The target is a ferritin-like domain-containing protein from Nocardioidaceae.

Target sequence: MSAGTVVEALQDALAGEHAAVYAYGVIGGRLDYGTRYQDLATGLYADHRDRRDALTQYVADAGAEPVAAEAAYELPVAVESDTDAQRLGQQLEDRCSVLYAGVVATATGGPRSFAVEALGGSALAGVEWGAPSTALPGVEQP

Starting nanobody, numbered sequentially along the chain: DVQLQASGGGSVQAGGSLRLSCVASQNILRFFILGWYRQVPGSQRERVALIDDGDISYAGSVEGRFTISRDNAKNSIYLQMNNLKPEDSAVYYCRAIKRGVYWGQGTQVTVSS

Predicted complex (target, then binder):
């Protein structure tokens, strides 16, 4: 009974991470190897998979059945360009930030500490998506 | 990456005791939750004991008989198991959570009547 609100917040975050893992798989598959955005997407894909696995355990620790991923997700932005990847990446990380803020508001102990770190990670990722894909030192245009 | 090595399992008669150990390859103060889980064949892993910062919790079936503890200097967590029962027979896994989840390889505990 007393853990119902924190379990709901954890389940919401887990559902969000399932969607993020799917979406980052799509972003990573659409971008060219060796580009900054492809590297960012690959790193964030790994990070979101780690969060998904951790949230699955936090929900199980609380005695609830972790919510399962859907077979596929409708993406709010089709990924056909670097600008599409930026938009989708920013939206995913903004949504994750909201979901983790919900966990921070309701949880204590380890689950709260996890959510604080995840919230900060998503804020940083949003900033990284905002930087240009060609941000290389010393490259100038006339 | 994080590695966890569990040890201390074995065979014991009902009413006996065992102490399990789990050594982490990194400073255990960096993890958010440390704990022990157990699994019998054909079942899901079940929680036995957790340390969440200063809060310790136990499954009802082991409360009063099992004690989880840690030694930060040795990067180790322990499970002292007293008054063991045949239903405690399982593979025992240590687990640590930080940004991700890390499991030990497990140690077998067998309690005979």
């Amino acid at each position: 009974m007393s853990a119902g609100t924190v379990v709901e917040a954890l389940q919401d975050a887990l559902a969000g991470e399932h969607a993020a893992v799917y979406a980052y798989g799509v972003i990573g598959g659409r971008l060219d190897y060796g580009t900054r955005y492809q590297d960012l997407a690959t790193g964030l894909y790994a990070d979101h998979r780690d969060r998904r696995d951790a949230l699955t355990q936090y929900v199980a620790d609380a005695g609830a059945e972790p919510v399962a991923a859907e077979a596929a997700y409708e993406l709010p932005v089709a990924v056909e360009s670097d600008t599409d990847a930026q938009r989708l990446g920013q939206q995913l990380e903004d949504r994750c930030s909201v979901l983790y803020a919900g966990v921070v508001a309701t949880a204590t102990g380890g689950p709260r500490s996890f959510a604080v770190e995840a919230l900060g990670g998503s804020a940083l990722a949003g900033v990284e998506w905002g930087a240009p894909s060609t941000a290389l030192p010393g490259v100038e245009q006339p | 990456d994080v590695q966890l090595q569990a040890s201390g399992g074995g065979s014991v008669q009902a009413g006996g005791s065992l102490r399990l150990s789990c050594v982490a390859s990194q400073n255990i103060l960096r993890f958010f939750i440390l704990g022990w889980y157990r699994q019998v064949p054909g079942s899901q892993r079940e929680r036995v004991a957790l340390i969440d910062d200063g809060d310790i919790s136990y499954a009802g079936s082991v409360e009063g008989r099992f004690t989880i503890s840690r030694d930060n200097a040795k990067n180790s967590i322990y499970l002292q198991m007293n008054n063991l029962k045949p239903e405690d027979s399982a593979v025992y896994y240590c687990r640590a959570i930080k940004r991700g989840v890390y499991w030990g390889q497990g140690t077998q505990v067998t309690v005979s009547s």

All structures and binding effects here are predictions from computer-modelled interfaces, not measurements.

## Candidate 1: position 32

Introducing histidine in place of the binder's Phe32 decreases its predicted affinity for the target. In CDR1, the phenyl ring rests against the target's Gly110, Ser113, Phe114 and Glu117. Histidine keeps the contacts with Gly110, Ser113 and Phe114 and hydrogen-bonds to Glu117. In this setting, the new bond may not repay the cost of burying a smaller, more polar ring. The starting design remains the current lead.

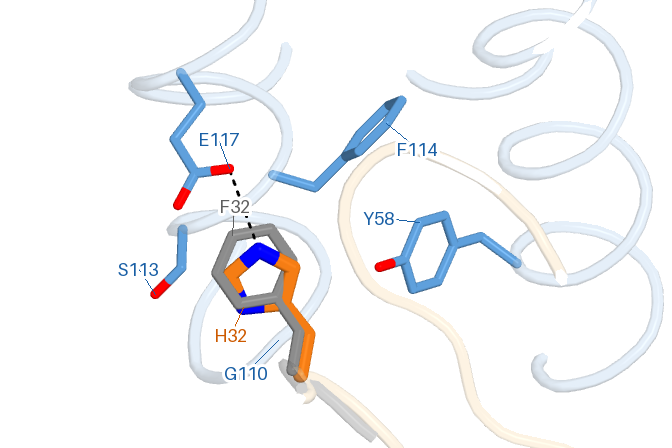
Histidine (orange) in place of Phe32 (gray), with target residues Tyr58, Gly110, Ser113, Phe114 and Glu117 in blue. Dashes in these pictures mark polar contacts in a single prediction; the discussion ignores those that don't recur across predictions.

## Candidate 2: position 98

Given arginine in place of Lys98 in CDR3, the model expects improved binding. The lysine only grazes the target's Tyr58 and Phe114. Arginine forms a salt bridge with the target's Glu117, while its backbone hydrogen-bonds to Tyr58. Both side chains are positive, so the gain probably comes from the longer reach and broad guanidinium group of arginine, which pairs well with a carboxylate. This becomes the current lead.

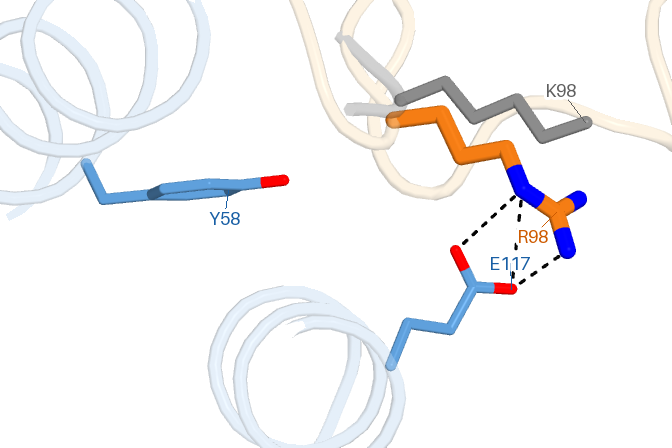
Arginine in place of Lys98, with the target's Tyr58 and Glu117.

## Candidate 3: position 32

For the variant with histidine in place of Phe32, now alongside Arg98, the predicted strength of binding shrinks sharply. As before, histidine lies against the target's Gly110, Ser113 and Phe114 and exchanges packing for a hydrogen bond at Glu117. These contacts do not explain why the penalty is larger. The current lead keeps Phe32.

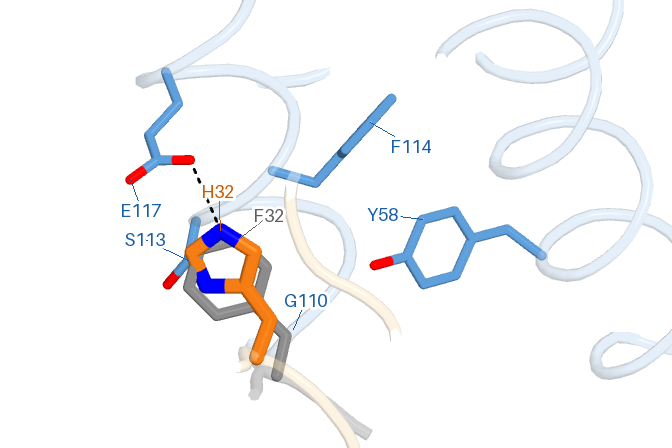
Histidine in place of Phe32, beside the target's Gly110, Ser113, Phe114 and Glu117.

## Candidate 4: position 101

With proline tried in place of Val101, binding drops steeply, according to the model. This CDR3 valine sits against Asp53 and Gln57 on a target helix. The variant cannot be placed reliably on the target, so there are no new contacts to interpret. Proline restricts the backbone and removes an amide hydrogen, either of which could distort the loop. Val101 stays.

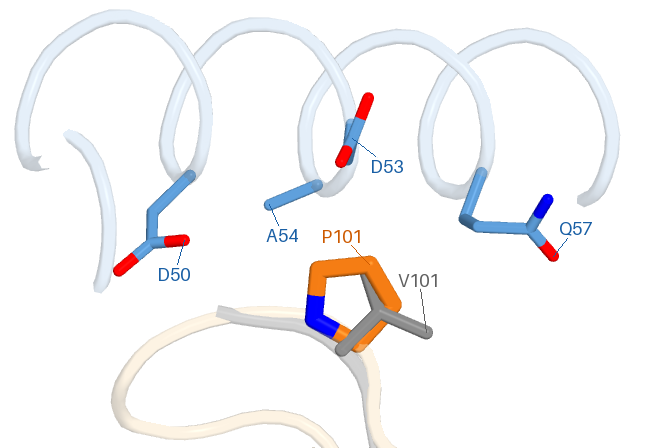
Proline in place of Val101, laid onto the earlier design's pose near the target's Asp53, Ala54 and Gln57.

## Candidate 5: position 100

Introducing serine in place of Gly100 in CDR3 increases predicted affinity. Glycine brushes the target's Asp50 and Ala54, and serine brushes only Asp50, so the notable changes lie elsewhere. The binder's Tyr37 and Arg47 gain hydrogen bonds to the backbone of the target's Asp61. The binder's Ile97 reaches the target's Ala54, while Val101 loses contact with the target's Asp53. Serine is less flexible than glycine and may settle the loop so that the nanobody sits a little differently. Ser100 joins Arg98 in the current lead.

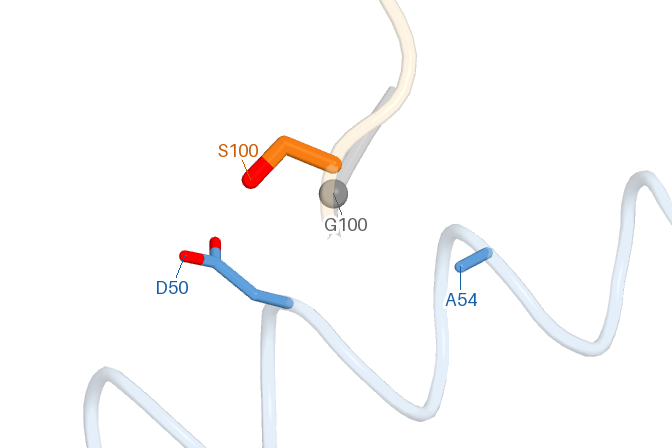
Serine in place of Gly100, with the target's Asp50 and Ala54.

## Candidate 6: position 101

Given tryptophan in place of Val101, the model expects greatly diminished binding. In the current lead, valine fits against the target's Ala54 and Gln57; with tryptophan, no dependable complex emerges. A small residue lying against a helix may leave little room for a bulky indole ring. The mutation is dropped.

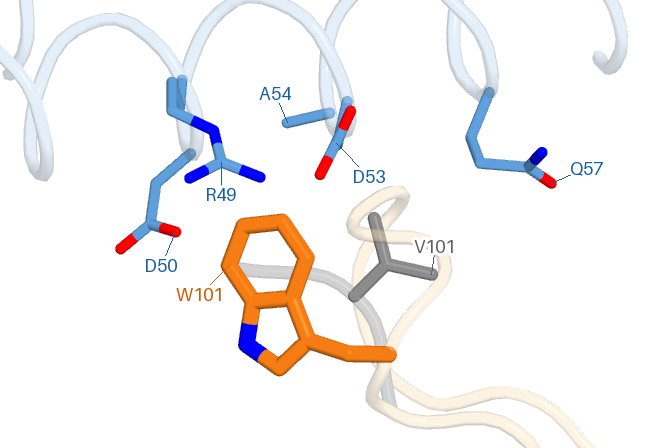
Tryptophan in place of Val101, overlaid on the earlier design's pose by the target's Asp50, Asp53, Ala54 and Gln57.

## Candidate 7: position 32

For the variant with histidine in place of Phe32, this time with both Arg98 and Ser100, predicted binding shrinks greatly. Histidine still touches the target's Gly110, Ser113 and Phe114, but it loses Glu117 and hydrogen-bonds to the backbone of Phe114. The binder's Tyr37 also loses its bond to the backbone of the target's Asp61. The polar ring seems poorly compensated in this arrangement, and the current lead is unchanged.

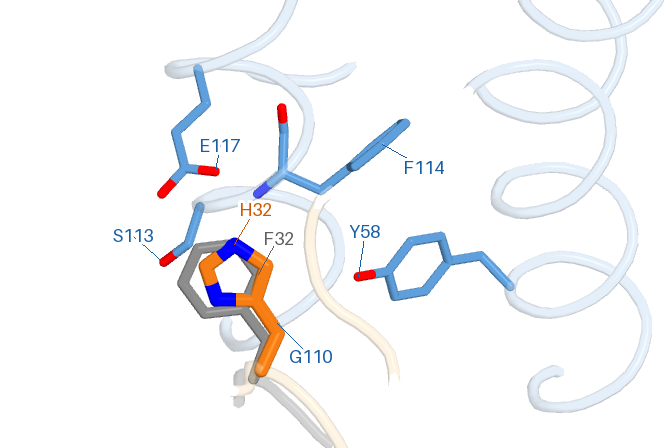
Histidine in place of Phe32, shown with the target's Tyr58, Gly110, Ser113, Phe114 and Glu117.

## Candidate 8: position 53

When glycine is tried in place of the binder's Asp53, modelled binding drops a long way. This CDR2 aspartate has no steady contact with the target, yet the variant's position on the target becomes uncertain. The contacts offer no explanation, although glycine could alter the shape or mobility of the loop. The current lead keeps its aspartate.

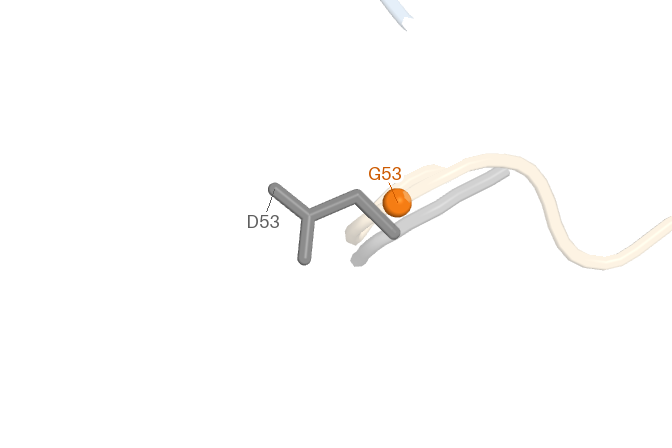
Glycine in place of the binder's Asp53, laid onto the earlier design's pose, with no target residue close enough to draw.

## Candidate 9: positions 28, 33, 53 and 100

Introducing valine in place of Ile28, serine in place of Ile33, glycine in place of Asp53 and glycine in place of Ser100 increases the binder's predicted affinity.

In CDR1, position 28 makes no steady contact before or after. Ile33 lay against the target's Tyr58 and Gly110; serine stays against Tyr58 and adds a hydrogen bond to it. In CDR2, Gly53 lightly touches the target's Gly109 and Gly110. Its neighbour Asp52 leaves Gly109, rests against Pro111 and forms a backbone-to-backbone hydrogen bond with Gly110. In CDR3, position 100 still only skims the target's Asp50, and Val101 regains the target's Asp53. The bonds from Tyr37 and Arg47 to the backbone of the target's Asp61 disappear.

Smaller side chains may let CDR1 and CDR2 settle more closely around the target's Gly110, but no single mutation can take the credit. Notice that Gly53 alone was unfavourable and that Gly100 reverses an earlier gain: the effect of a mutation can depend on its company. All four pass into the current lead.

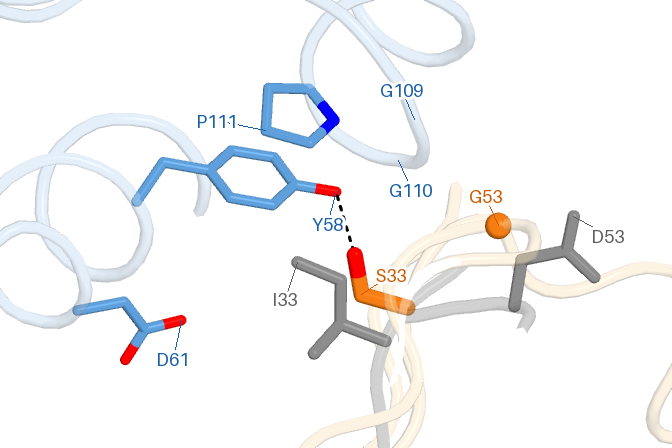
Serine in place of Ile33 and glycine in place of the binder's Asp53, with the target's Tyr58, Asp61, Gly109, Gly110 and Pro111.

## Candidate 10: positions 32, 33, 50 and 101

Given tryptophan in place of Phe32, glycine in place of Ser33, proline in place of Leu50 and isoleucine in place of Val101, the model expects much diminished binding. No trustworthy arrangement is found. Tryptophan may crowd the site by the target's Gly110 and Phe114, and glycine lacks the serine hydroxyl for bonding to Tyr58. Proline replaces a CDR2 leucine that touched the target's Asp61, and isoleucine adds bulk near its Ala54. Any of these could contribute, and none is kept.

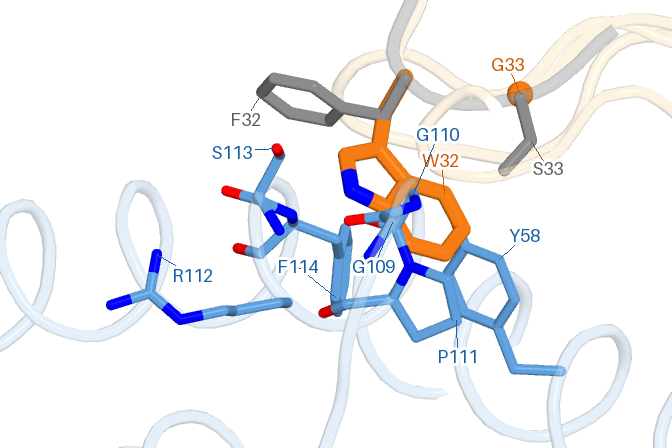
Tryptophan in place of Phe32 and glycine in place of Ser33, laid onto the earlier design's pose near the target's Tyr58, Gly110, Ser113 and Phe114.

## Candidate 11: positions 32, 55, 97 and 99

For the variant with tyrosine in place of Phe32, glutamate in place of Asp55, valine in place of Ile97 and tryptophan in place of Arg99, the computed strength of binding shrinks severely. Again, the binding position is unresolved. Tyrosine adds a hydroxyl to a ring already in contact with the target, and valine shortens the side chain resting on the target's Tyr58. Asp55 in CDR2 only grazed the target's Thr108 and Gly109. Arg99 in CDR3 also touched lightly, but tryptophan removes its positive charge near the target's Asp50 and Glu117. The effects cannot be separated, and the current lead stands.

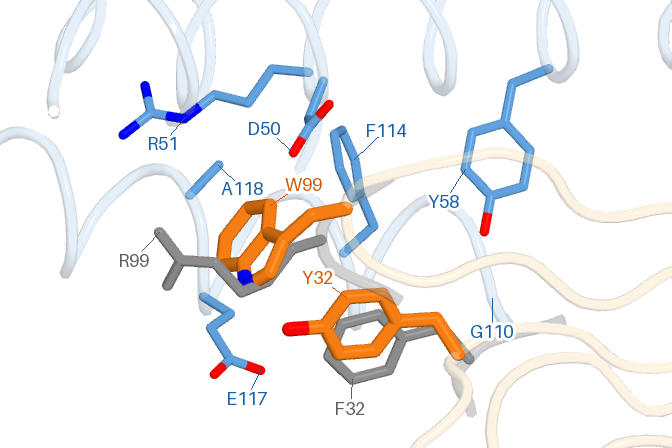
Tryptophan in place of Arg99 and tyrosine in place of Phe32, with target residues including Asp50, Arg51, Phe114 and Glu117.

## Candidate 12: positions 28, 52, 98 and 101

With isoleucine tried in place of Val28, leucine in place of Asp52, serine in place of Arg98 and threonine in place of Val101, binding drops heavily in the model. The variant has no reliable placement. Serine cannot keep the salt bridge to the target's Glu117, and threonine puts a hydroxyl where valine made nonpolar contact. Leucine removes a like charge near the target's Asp61, which could help, but may disturb the fit against Gly110 and Pro111. Position 28 had no steady contact to lose. The cause remains open, and the set is discarded.

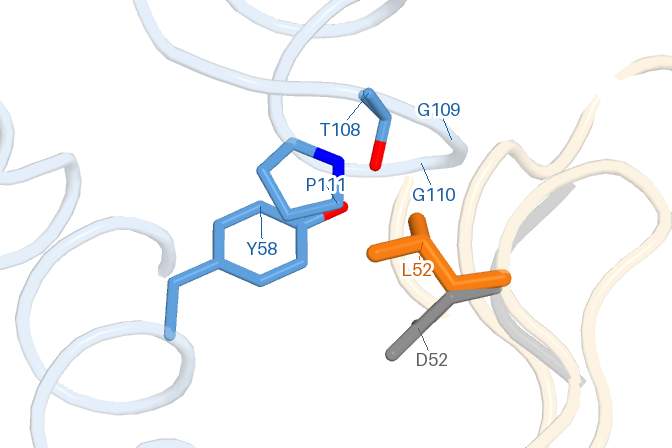
Leucine in place of Asp52, overlaid on the earlier design's pose by the target's Thr108, Gly109, Gly110 and Pro111.

## Candidate 13: position 101

Introducing alanine in place of Val101 greatly decreases predicted affinity. Valine covers the target's Asp53, Ala54 and Gln57, whereas the alanine variant yields no convincing complex. Taken with proline and tryptophan, this suggests that the position needs both the size and the branched shape of valine, for packing or for holding the loop. Val101 is retained.

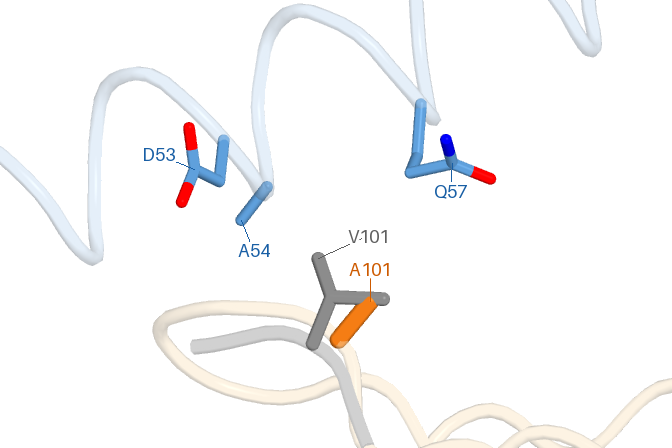
Alanine in place of Val101, laid onto the earlier design's pose beside the target's Asp53, Ala54 and Gln57.

## Candidate 14: position 32

Given histidine in place of Phe32, now in the background of candidate 9, the model expects improved binding. Histidine preserves the phenylalanine's packing against the target's Gly110, Ser113, Phe114 and Glu117. It also hydrogen-bonds to Ser113, Glu117 and the backbone of Phe114, and the binder's Arg98 now lies against Glu117 as well as pairing with its charge.

In the earlier backgrounds, histidine gave up packing against Glu117 and made no bond to Ser113. Here it appears to satisfy its polar atoms without sacrificing fit. The smaller neighbour Ser33 may allow this, though no variant isolates its role. This becomes the current lead.

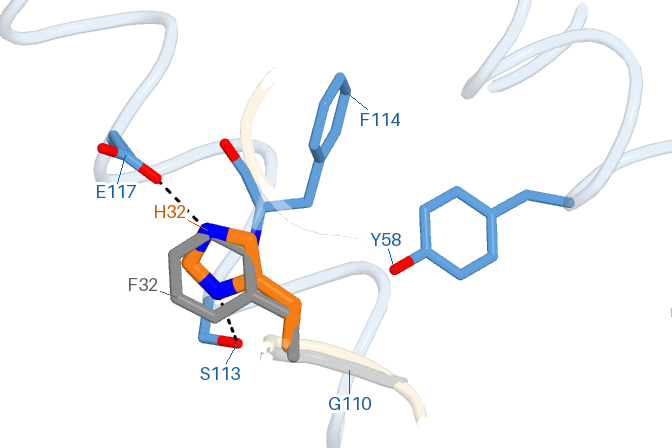
Histidine in place of Phe32, among the target's Tyr58, Gly110, Ser113, Phe114 and Glu117.

## Candidate 15: position 95

For the variant with tyrosine in place of Arg95, the predicted strength of binding shrinks. This CDR3 arginine lies against the target's Gln57, hydrogen-bonds to it and forms a salt bridge with Asp61. Tyrosine keeps the packing but offers Asp61 only a neutral hydrogen bond. The binder's Tyr37, Ile97 and Trp103 gain contacts with Gln57, while Val101 loses the target's Ala54. The added contacts apparently do not make up for the lost charge pair, so Arg95 stays.

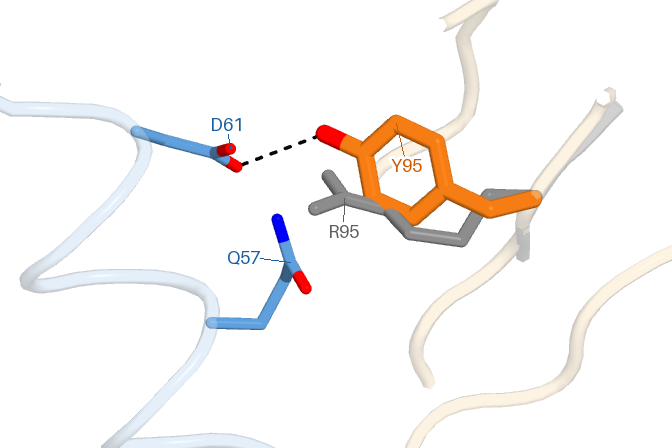
Tyrosine in place of Arg95, with the target's Gln57 and Asp61.

## The resulting design

Candidate 14 is the best design overall, with a confidently modelled interface and predicted binding far better than at the start. It differs from the starting nanobody by Val28, His32, Ser33, Gly53 and Arg98.

Final sequence: DVQLQASGGGSVQAGGSLRLSCVASQNVLRFHSLGWYRQVPGSQRERVALIDGGDISYAGSVEGRFTISRDNAKNSIYLQMNNLKPEDSAVYYCRAIRRGVYWGQGTQVTVSS

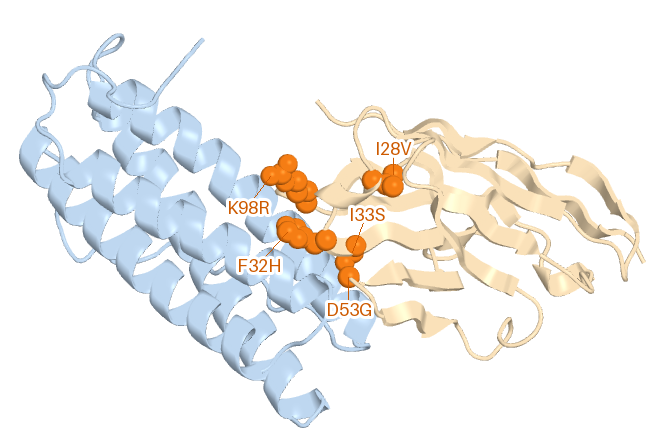
The whole final complex, with the target in pale blue, the binder in pale orange and the side chains that differ from the start as orange spheres.

## What the target wants

The predictions favour positive side chains facing the target's acidic residues. Arginine at binder position 95 pairs with Asp61, and arginine at 98 pairs with Glu117. Arg99 also reaches the target's Asp47 in the final model, although it was never changed alone.

Along the target helix from Asp53 to Tyr58, they favour compact nonpolar packing: valine at 101, with Ile97 against Tyr58. Around these, the binder's Ser33 hydrogen-bonds to Tyr58, its Tyr37 to Asp61, and the backbone of its Asp52 to Gly110.

At position 32, they favour a ring that fits the target's Gly110, Ser113, Phe114 and Glu117. Histidine is preferred only in the background carrying Val28, Ser33, Gly53 and Gly100, where it both packs and bonds; in the other backgrounds tried, phenylalanine does better.

The predictions argue against proline, tryptophan or alanine at 101, tyrosine at 95, and glycine at 53 as a lone mutation. They also caution against changing several contact residues at once, and against assuming that a mutation keeps its effect after its neighbours change.